# Reading a minibinder interface on a Cycloclasticus YqcC-like protein

The starting design was an 87-residue helical minibinder set against a YqcC-like domain-containing protein from an unclassified Cycloclasticus. Every structure and binding outcome here was computed, and nothing was measured.

Target: MKNKYHAVADVLLKLEMEMRANSLWTAITPSSVGLHSIQPFCVDTLFFHEWLQFIYIPQLKNIVEEGRQLPSSCDIVPMAEESFKLTNKRTDTILELLVECEQILMT

Starting binder: GAFDIENLSPEELKEYRKYGGRALAKAMARLVKKYGREKGIEKLRKIILEAVRELLEKHPEFYEELRDPNNALNKSSIFVKYAAKYL

Structure prediction before any mutation:
Amino acid sequence: MKNKYHAVADVLLKLEMEMRANSLWTAITPSSVGLHSIQPFCVDTLFFHEWLQFIYIPQLKNIVEEGRQLPSSCDIVPMAEESFKLTNKRTDTILELLVECEQILMT
Amino acid sequence: GAFDIENLSPEELKEYRKYGGRALAKAMARLVKKYGREKGIEKLRKIILEAVRELLEKHPEFYEELRDPNNALNKSSIFVKYAAKYL
Repeated sequence: MKNKYHAVADVLLKLEMEMRANSLWTAITPSSVGLHSIQPFCVDTLFFHEWLQFIYIPQLKNIVEEGRQLPSSCDIVPMAEESFKLTNKRTDTILELLVECEQILMT
Repeated sequence: GAFDIENLSPEELKEYRKYGGRALAKAMARLVKKYGREKGIEKLRKIILEAVRELLEKHPEFYEELRDPNNALNKSSIFVKYAAKYL
């Protein structure tokens, strides 16, 4: 469990770094309504990279910081693959990191 | 459920394993391409609600998890695992 928390934290830091390096990290916070969408992945209010930045990464970080039980999977890789087809930005390393995080969660 | 996984051919099983977030993302892409983003997302929202309704009719135990505002990851995961097949 201790190593799993460190592994998740490490992947999330790398994920943020790659998103910043590829202009997929915004300085502008979405509205509160947008962040609290009831739709899966906030598909109606957020781009997928915004969902990663403002929902996925912070919620996993909070679980790690509070020592709560990590989810056994988040099941986001197929959604990420299709969503990343819609942008001209480089996402191959970001996708690899999402796969790695999913593998860590499933251990 | 609506499909009996045990009776699927190998090709059908391969397609079934593509359910979840891929199905959602493809539905979104098709609707946005056909109707534009605003109208496409409006139609997608309706389809998502119908898929969730189908899920909850058959599996009411997911009701509380889908309503939890503090666990958005779980909400999305439940949708891609169990509801997206009704899209």

Binder helix 1 lay across the target's P40, F41, V43, M79 and E82, while helix 2 met target Q39, V43, D44 and F47. A binder loop placed L73 among target W51, Y56, Q59 and L60, and helix 4 reached target P40, F41 and D75. All changes below were made on the binder, each round starting from the running best.

## Round 1: I41V/A72W

I41, in helix 2, rested on the target's D44, and loop residue A72 grazed target I55 and Q59. The predicted effect was strongly negative. The model could not place the binder reliably. Tryptophan may have been too bulky for the space, though the shorter valine could also have contributed.

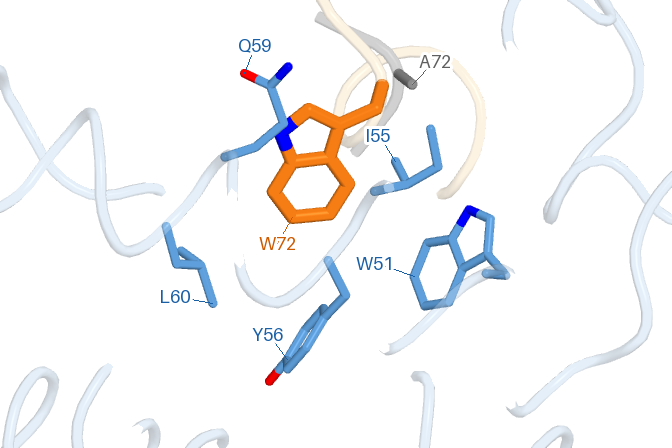
A72W near target I55 and Q59, with the old side chain gray, the new one orange and target residues blue. Here and below, any dashes link polar atoms that lie close in one sampled model; the text goes by what most predictions agree on, which may be fewer bonds.

## Round 2: A25H/L73F

A25, in helix 1, sat against target M79 and E82, while L73 filled its site by target W51, Y56, Q59 and L60. This variant was far less likely to bind, by the model. No dependable pose emerged, perhaps because rigid rings crowded places that had fitted smaller side chains.

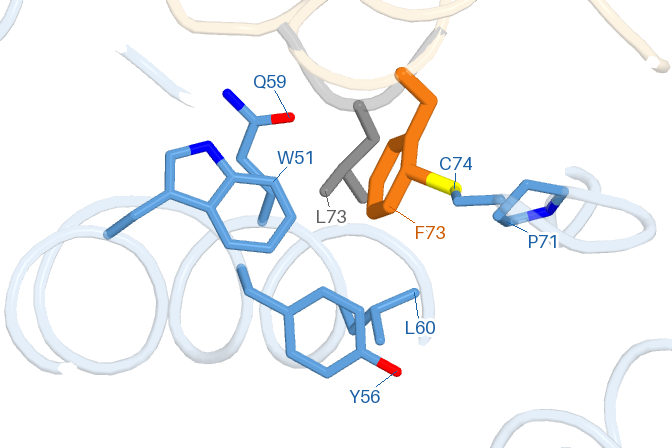
L73F among target W51, Y56, Q59 and L60.

## Round 3: G21I/I48L/L66N

G21, in helix 1, only brushed target P78 and M79. I48, in helix 2, lay on target Q39 and P40, and L66, in helix 3, made no lasting contact. The combination was predicted to be helpful and became the running best.

I21 covered target F41, D75 and P78, N66 reached target I38, and L48 only skimmed target Q39. Helix 1 also gained contact with target L86. Covering a largely nonpolar patch with isoleucine was a plausible benefit, although no change was tested alone.

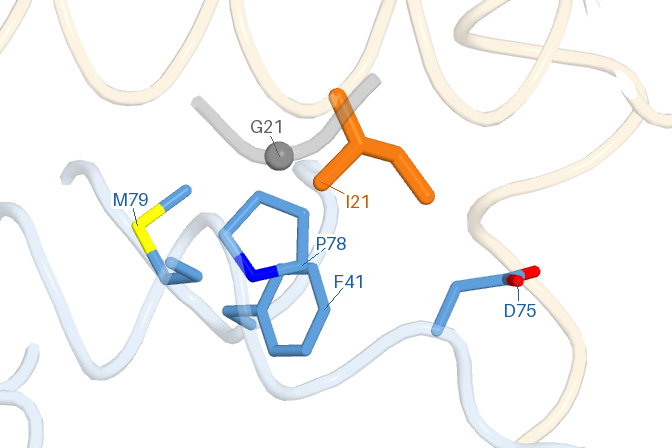
G21I against target F41, D75, P78 and M79.

## Round 4: R37K/K75Q

R37, in helix 2, leaned on target F47 and hydrogen-bonded to the target's L46 backbone. Loop residue K75 bonded to the backbone of target S37. The pair was predicted to be harmful. K37 stayed on F47 without the hydrogen bond, and Q75 moved to target P40 and F41, bonding to the latter's backbone. Lysine may have lacked the reach of arginine's guanidinium group.

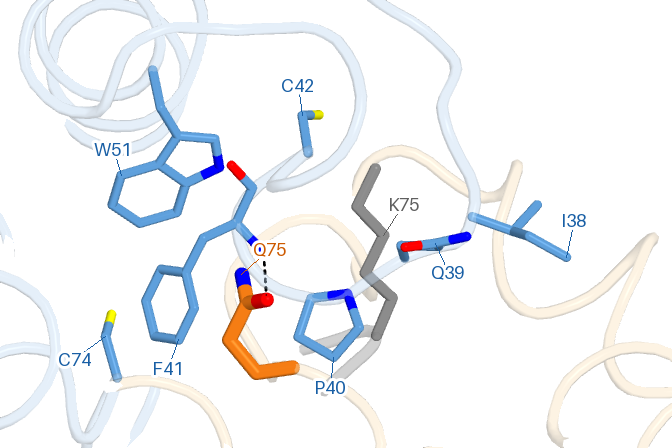
K75Q near target I38, Q39, P40 and F41.

## Round 5: R37L/F79I

R37 again started on target L46 and F47, while F79, in helix 4, covered target Q39 and P40. The changes were predicted to be severely damaging. The binder's position became uncertain. Leucine cannot donate a side-chain hydrogen bond and isoleucine offers proline no aromatic face, so either loss could have mattered.

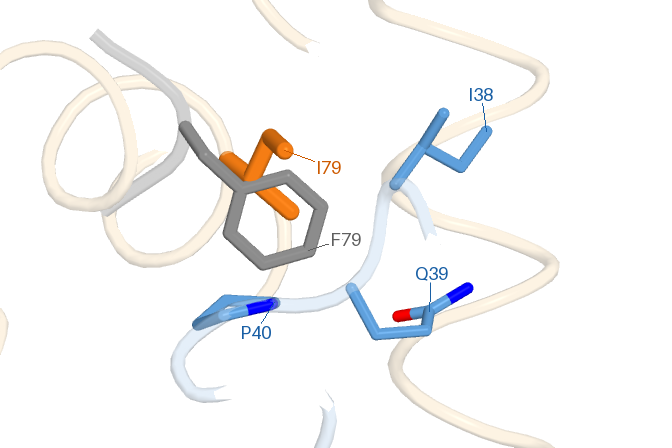
F79I beside target I38, Q39 and P40.

## Round 6: R17Y/L73W

R17, in helix 1, formed a salt bridge with target D75, and L73 touched target W51, Y56, Q59, L60 and C74. The model made this variant less likely to bind. Y17 touched D75 without pairing charges, while W73 reached target I63 and P71 but left W51. The wider reach apparently did not make up for the altered fit or missing bridge.

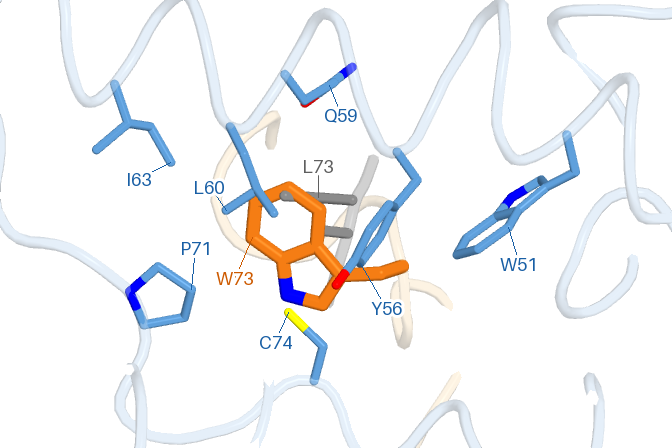
L73W among target W51, Y56, Q59, L60, I63, P71 and C74.

## Round 7: R17K/K26R/I41V

R17 paired with target D75, K26 in helix 1 touched target E82, and I41 met target D44. The predicted effect was negative. K17 kept the bridge and V41 kept its contact, but binder R45 lost a hydrogen bond to the D44 backbone. R26 bridged to E82 while approaching the target's K85, where repulsion may have offset the gain.

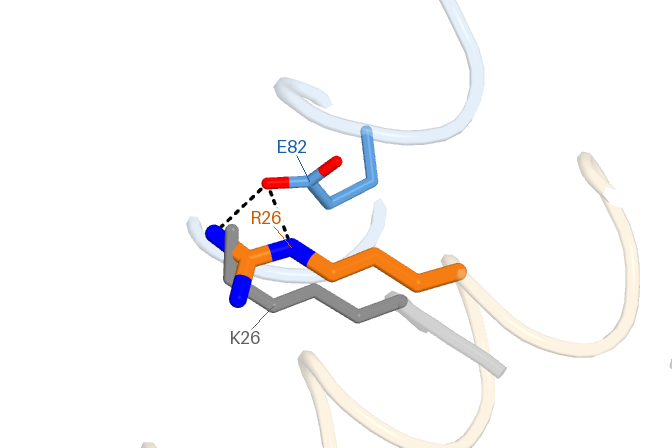
K26R beside target E82.

## Round 8: R22L/I41L

R22, in helix 1, lay on target P78 and formed salt bridges with target E81 and E82. I41 adjoined target D44. The pair was predicted to be tolerated, leaving the running best unchanged. L22 kept only P78 and L41 stayed on D44. The bridges seemed dispensable here, as solvent-exposed ones often are.

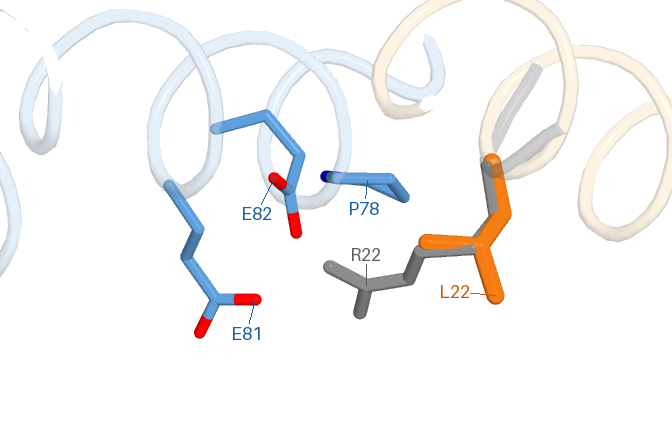
R22L near target P78, E81 and E82.

## Round 9: R22Y/L24Y

R22 spanned target P78, E81 and E82, and its helix 1 neighbor L24 touched target P40 and M79. These changes were predicted to be damaging. The binder shifted, with Y22 keeping only P78 and Y24 only P40. Fitting both rings may have displaced helix 1, which also lost contacts at target S83 and L86.

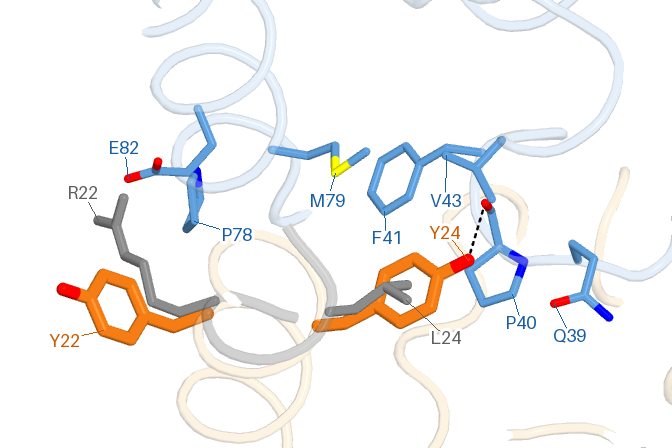
L24Y and R22Y near target P40, F41, P78, M79 and E82.

## Round 10: R17H/P69T

R17 held its bridge to target D75, while loop residue P69 hardly reached target Q59. The predicted effect was neutral, and neither change was kept. H17 hydrogen-bonded to D75 and T69 remained peripheral, suggesting that a hydrogen bond could stand in for the charge pair.

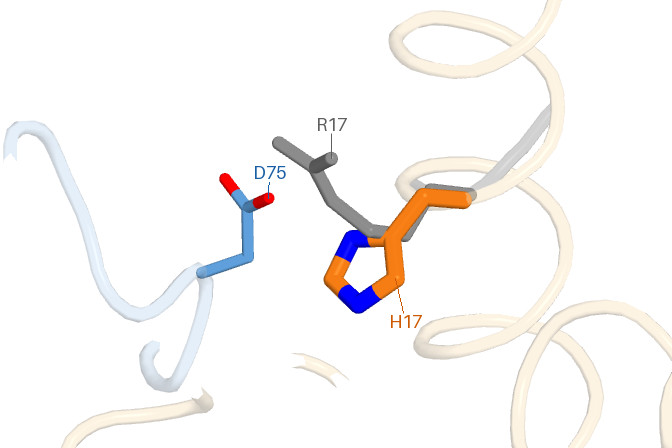
R17H beside target D75.

## Round 11: M28Q/N74I

M28, in helix 1, lay across target V43, S83 and L86, and loop residue N74 had no consistent partner. The result was more likely to bind, by the model, and became the running best.

Q28 hydrogen-bonded to the backbone of target V43 and L46, and I74 settled against target S73 and C74. Helix 1 traded some contact with L86 for more around target P78 and E82. The amide may have satisfied backbone groups that methionine could not, though isoleucine's new contacts could also have helped.

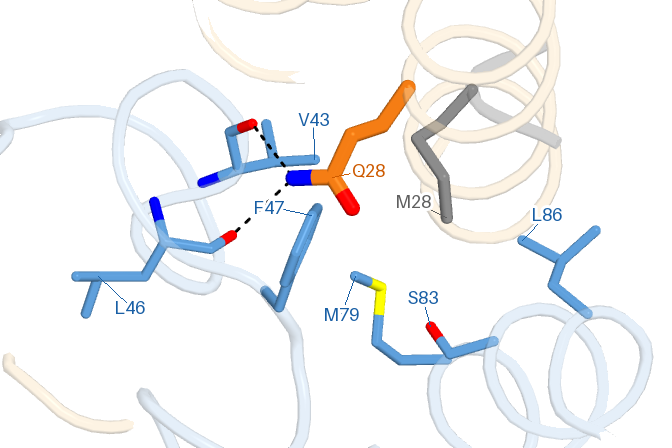
M28Q near target V43, L46, S83 and L86.

## Round 12: A29V/L44M

A29, in helix 1, touched target L86, and L44, in helix 2, touched target V43. The pair was predicted to be harmful. V29 added target S83 and M44 kept V43, but binder R37 lost its hydrogen bond to the target's T45 backbone. Extra contact near L86 may have come at the expense of helix 2's seating.

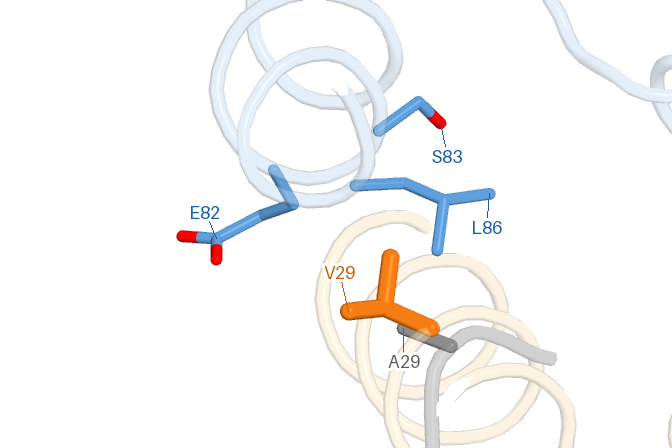
A29V near target E82, S83 and L86.

## Round 13: L24Y/I41L

L24 now rested on target P40 and V43, and I41 on target D44 and T45. The changes were predicted to be harmless but no improvement, so neither was kept. Both new residues retained those partners. Tyrosine apparently could fit at 24, so round 9's result may have depended on R22Y or on the earlier interface.

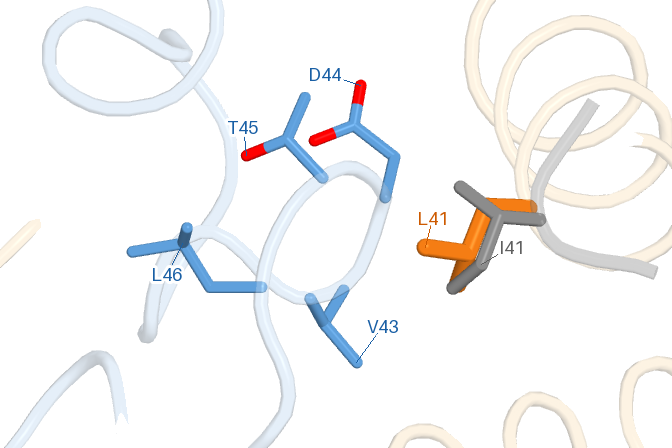
I41L beside target V43, D44, T45 and L46.

## Round 14: Q28M/R45E

Q28 bonded to the backbone of target V43 and L46, and R45, in helix 2, lay against target D44. The predicted effect was sharply negative. M28 returned to target S83 and L86 without those bonds, and E45 put a negative charge beside D44. Lost hydrogen bonds and repulsion were both plausible causes.

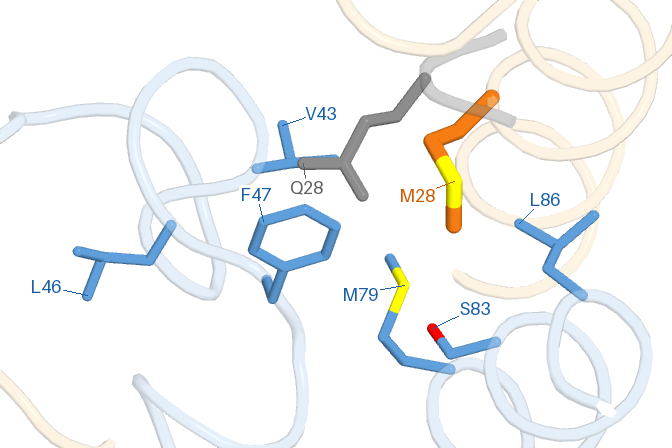
Q28M near target V43, L46, S83 and L86.

## Round 15: L49F/V52A

In helix 2, L49 had no regular target partner, while V52 touched target I38. By the model, the variant was less likely to bind. Neither new residue held a contact, and binder L73 lost target I55, Y56 and Q59. Shrinking V52 could explain losing I38, but the more distant losses had no obvious cause.

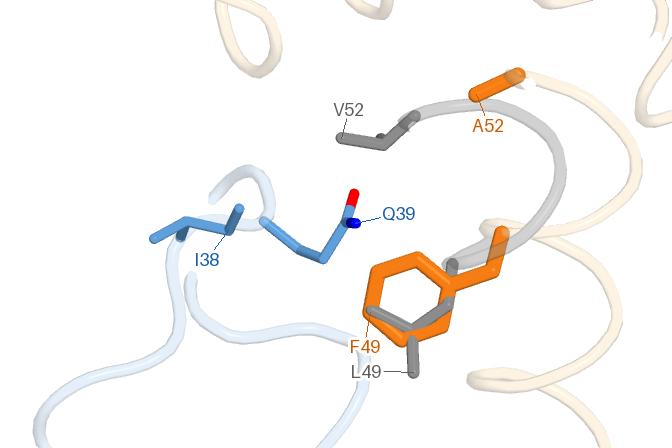
V52A and L49F near target I38 and Q39.

## Round 16: R17A/R45P

R17 paired with target D75, and R45 rested on target D44. The pair was predicted to be very harmful. No trustworthy complex resulted. Alanine offered D75 no polar partner, and proline, lacking a backbone NH, may have disrupted helix 2.

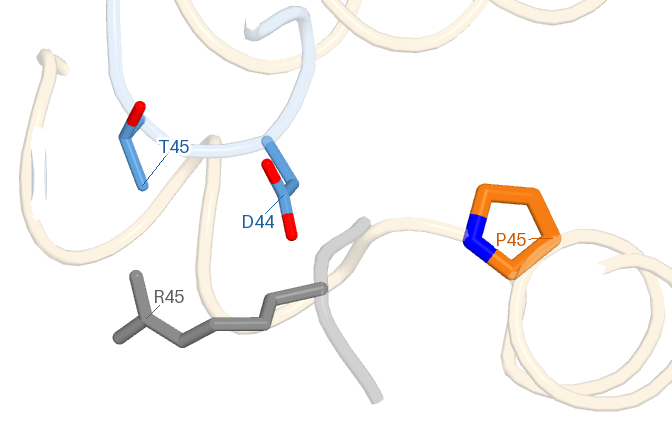
R45P near target D44 and T45, with the variant laid onto the earlier design's pose.

## Round 17: Q28V/R67H

Q28 hydrogen-bonded to target V43 and L46, whereas R67, in helix 3, made no persistent contact. The model rated this variant much less likely to bind. V28 kept only nonpolar contact with V43, H67 grazed target H36, and binder R37 lost its bridge to target E50. As in round 14, removing the amide was a likely contributor.

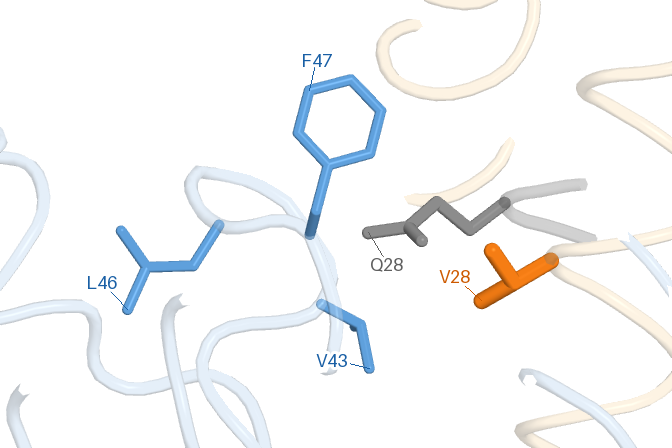
Q28V beside target V43, L46 and F47.

## Round 18: R22E/L73M

R22 met target P78, E81 and E82, and L73 nestled among target W51, I55, Y56, Q59, L60 and C74. The changes were predicted to be highly damaging. E22 touched only E82, and M73 held no contact. An acid facing acids was probably unfavorable, and flexible methionine may have anchored the loop poorly.

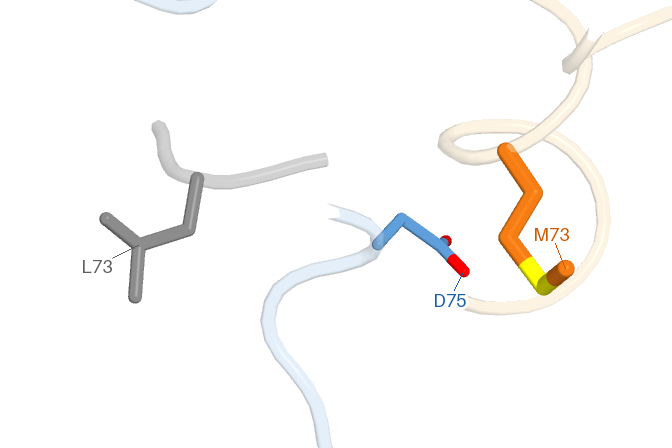
L73M with target D75, the old binder laid onto the new pose.

## Round 19: I41L/K81A

I41 touched target D44 and T45. K81, in helix 4, had bridged to target D75 at the start but no longer held a contact. The pair was predicted to be strongly advantageous and became the running best.

L41 kept the same partners and A81 had none, while binder L44 gained target D44 and L73 gained target P71. I41L had appeared in two neutral rounds, hinting at K81A or the combination. Alanine may have stabilized its helix, but the contacts did not explain so large a gain.

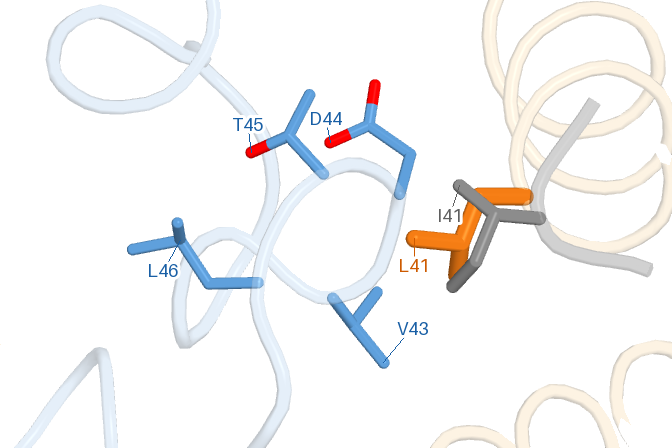
I41L against target V43, D44, T45 and L46.

## What this target wants from a binder

The overall best came from round 19 and carried G21I/M28Q/I41L/I48L/L66N/N74I/K81A. It was far more likely to bind than the start, by the model, with a confidently predicted interface.

Final binder: GAFDIENLSPEELKEYRKYGIRALAKAQARLVKKYGREKGLEKLRKILLEAVRELLEKHPEFYEENRDPNNALIKSSIFVAYAAKYL

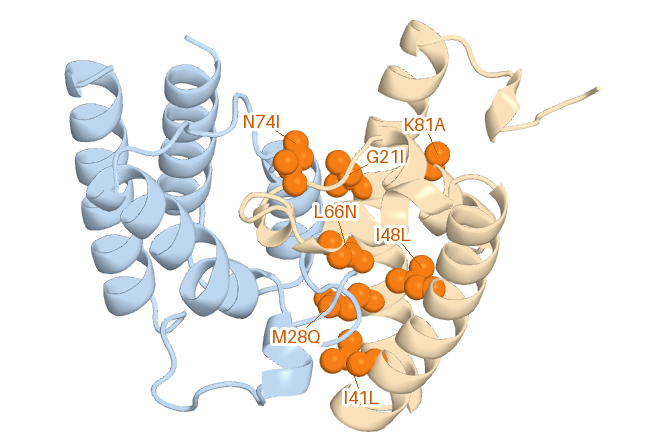
The whole final complex, with the target pale blue, the binder pale orange and side chains differing from the start as orange spheres.

The predictions favored nonpolar side chains of moderate size: isoleucine at binder 21 over target F41, P78 and M79, leucine at 73 by target Y56 and L60, and isoleucine at 74 against target C74. Binder V52 and F79 covered target I38 through P40, and A25 and A29 stayed small.

They also favored well-placed polar groups: glutamine at binder 28 for the target's V43 and L46 backbone, arginine at 37 by target T45, F47 and E50, and arginine or histidine at 17 facing target D75. Leucine at 41 and alanine at 81 were favored together.

Since changes always came in groups, the cautions remained inferences. The predictions argued against replacing binder L73 or Q28, adding rings at 25 or 72, putting proline in helix 2, and placing acids at 22 or 45, opposite the target's E82 and D44.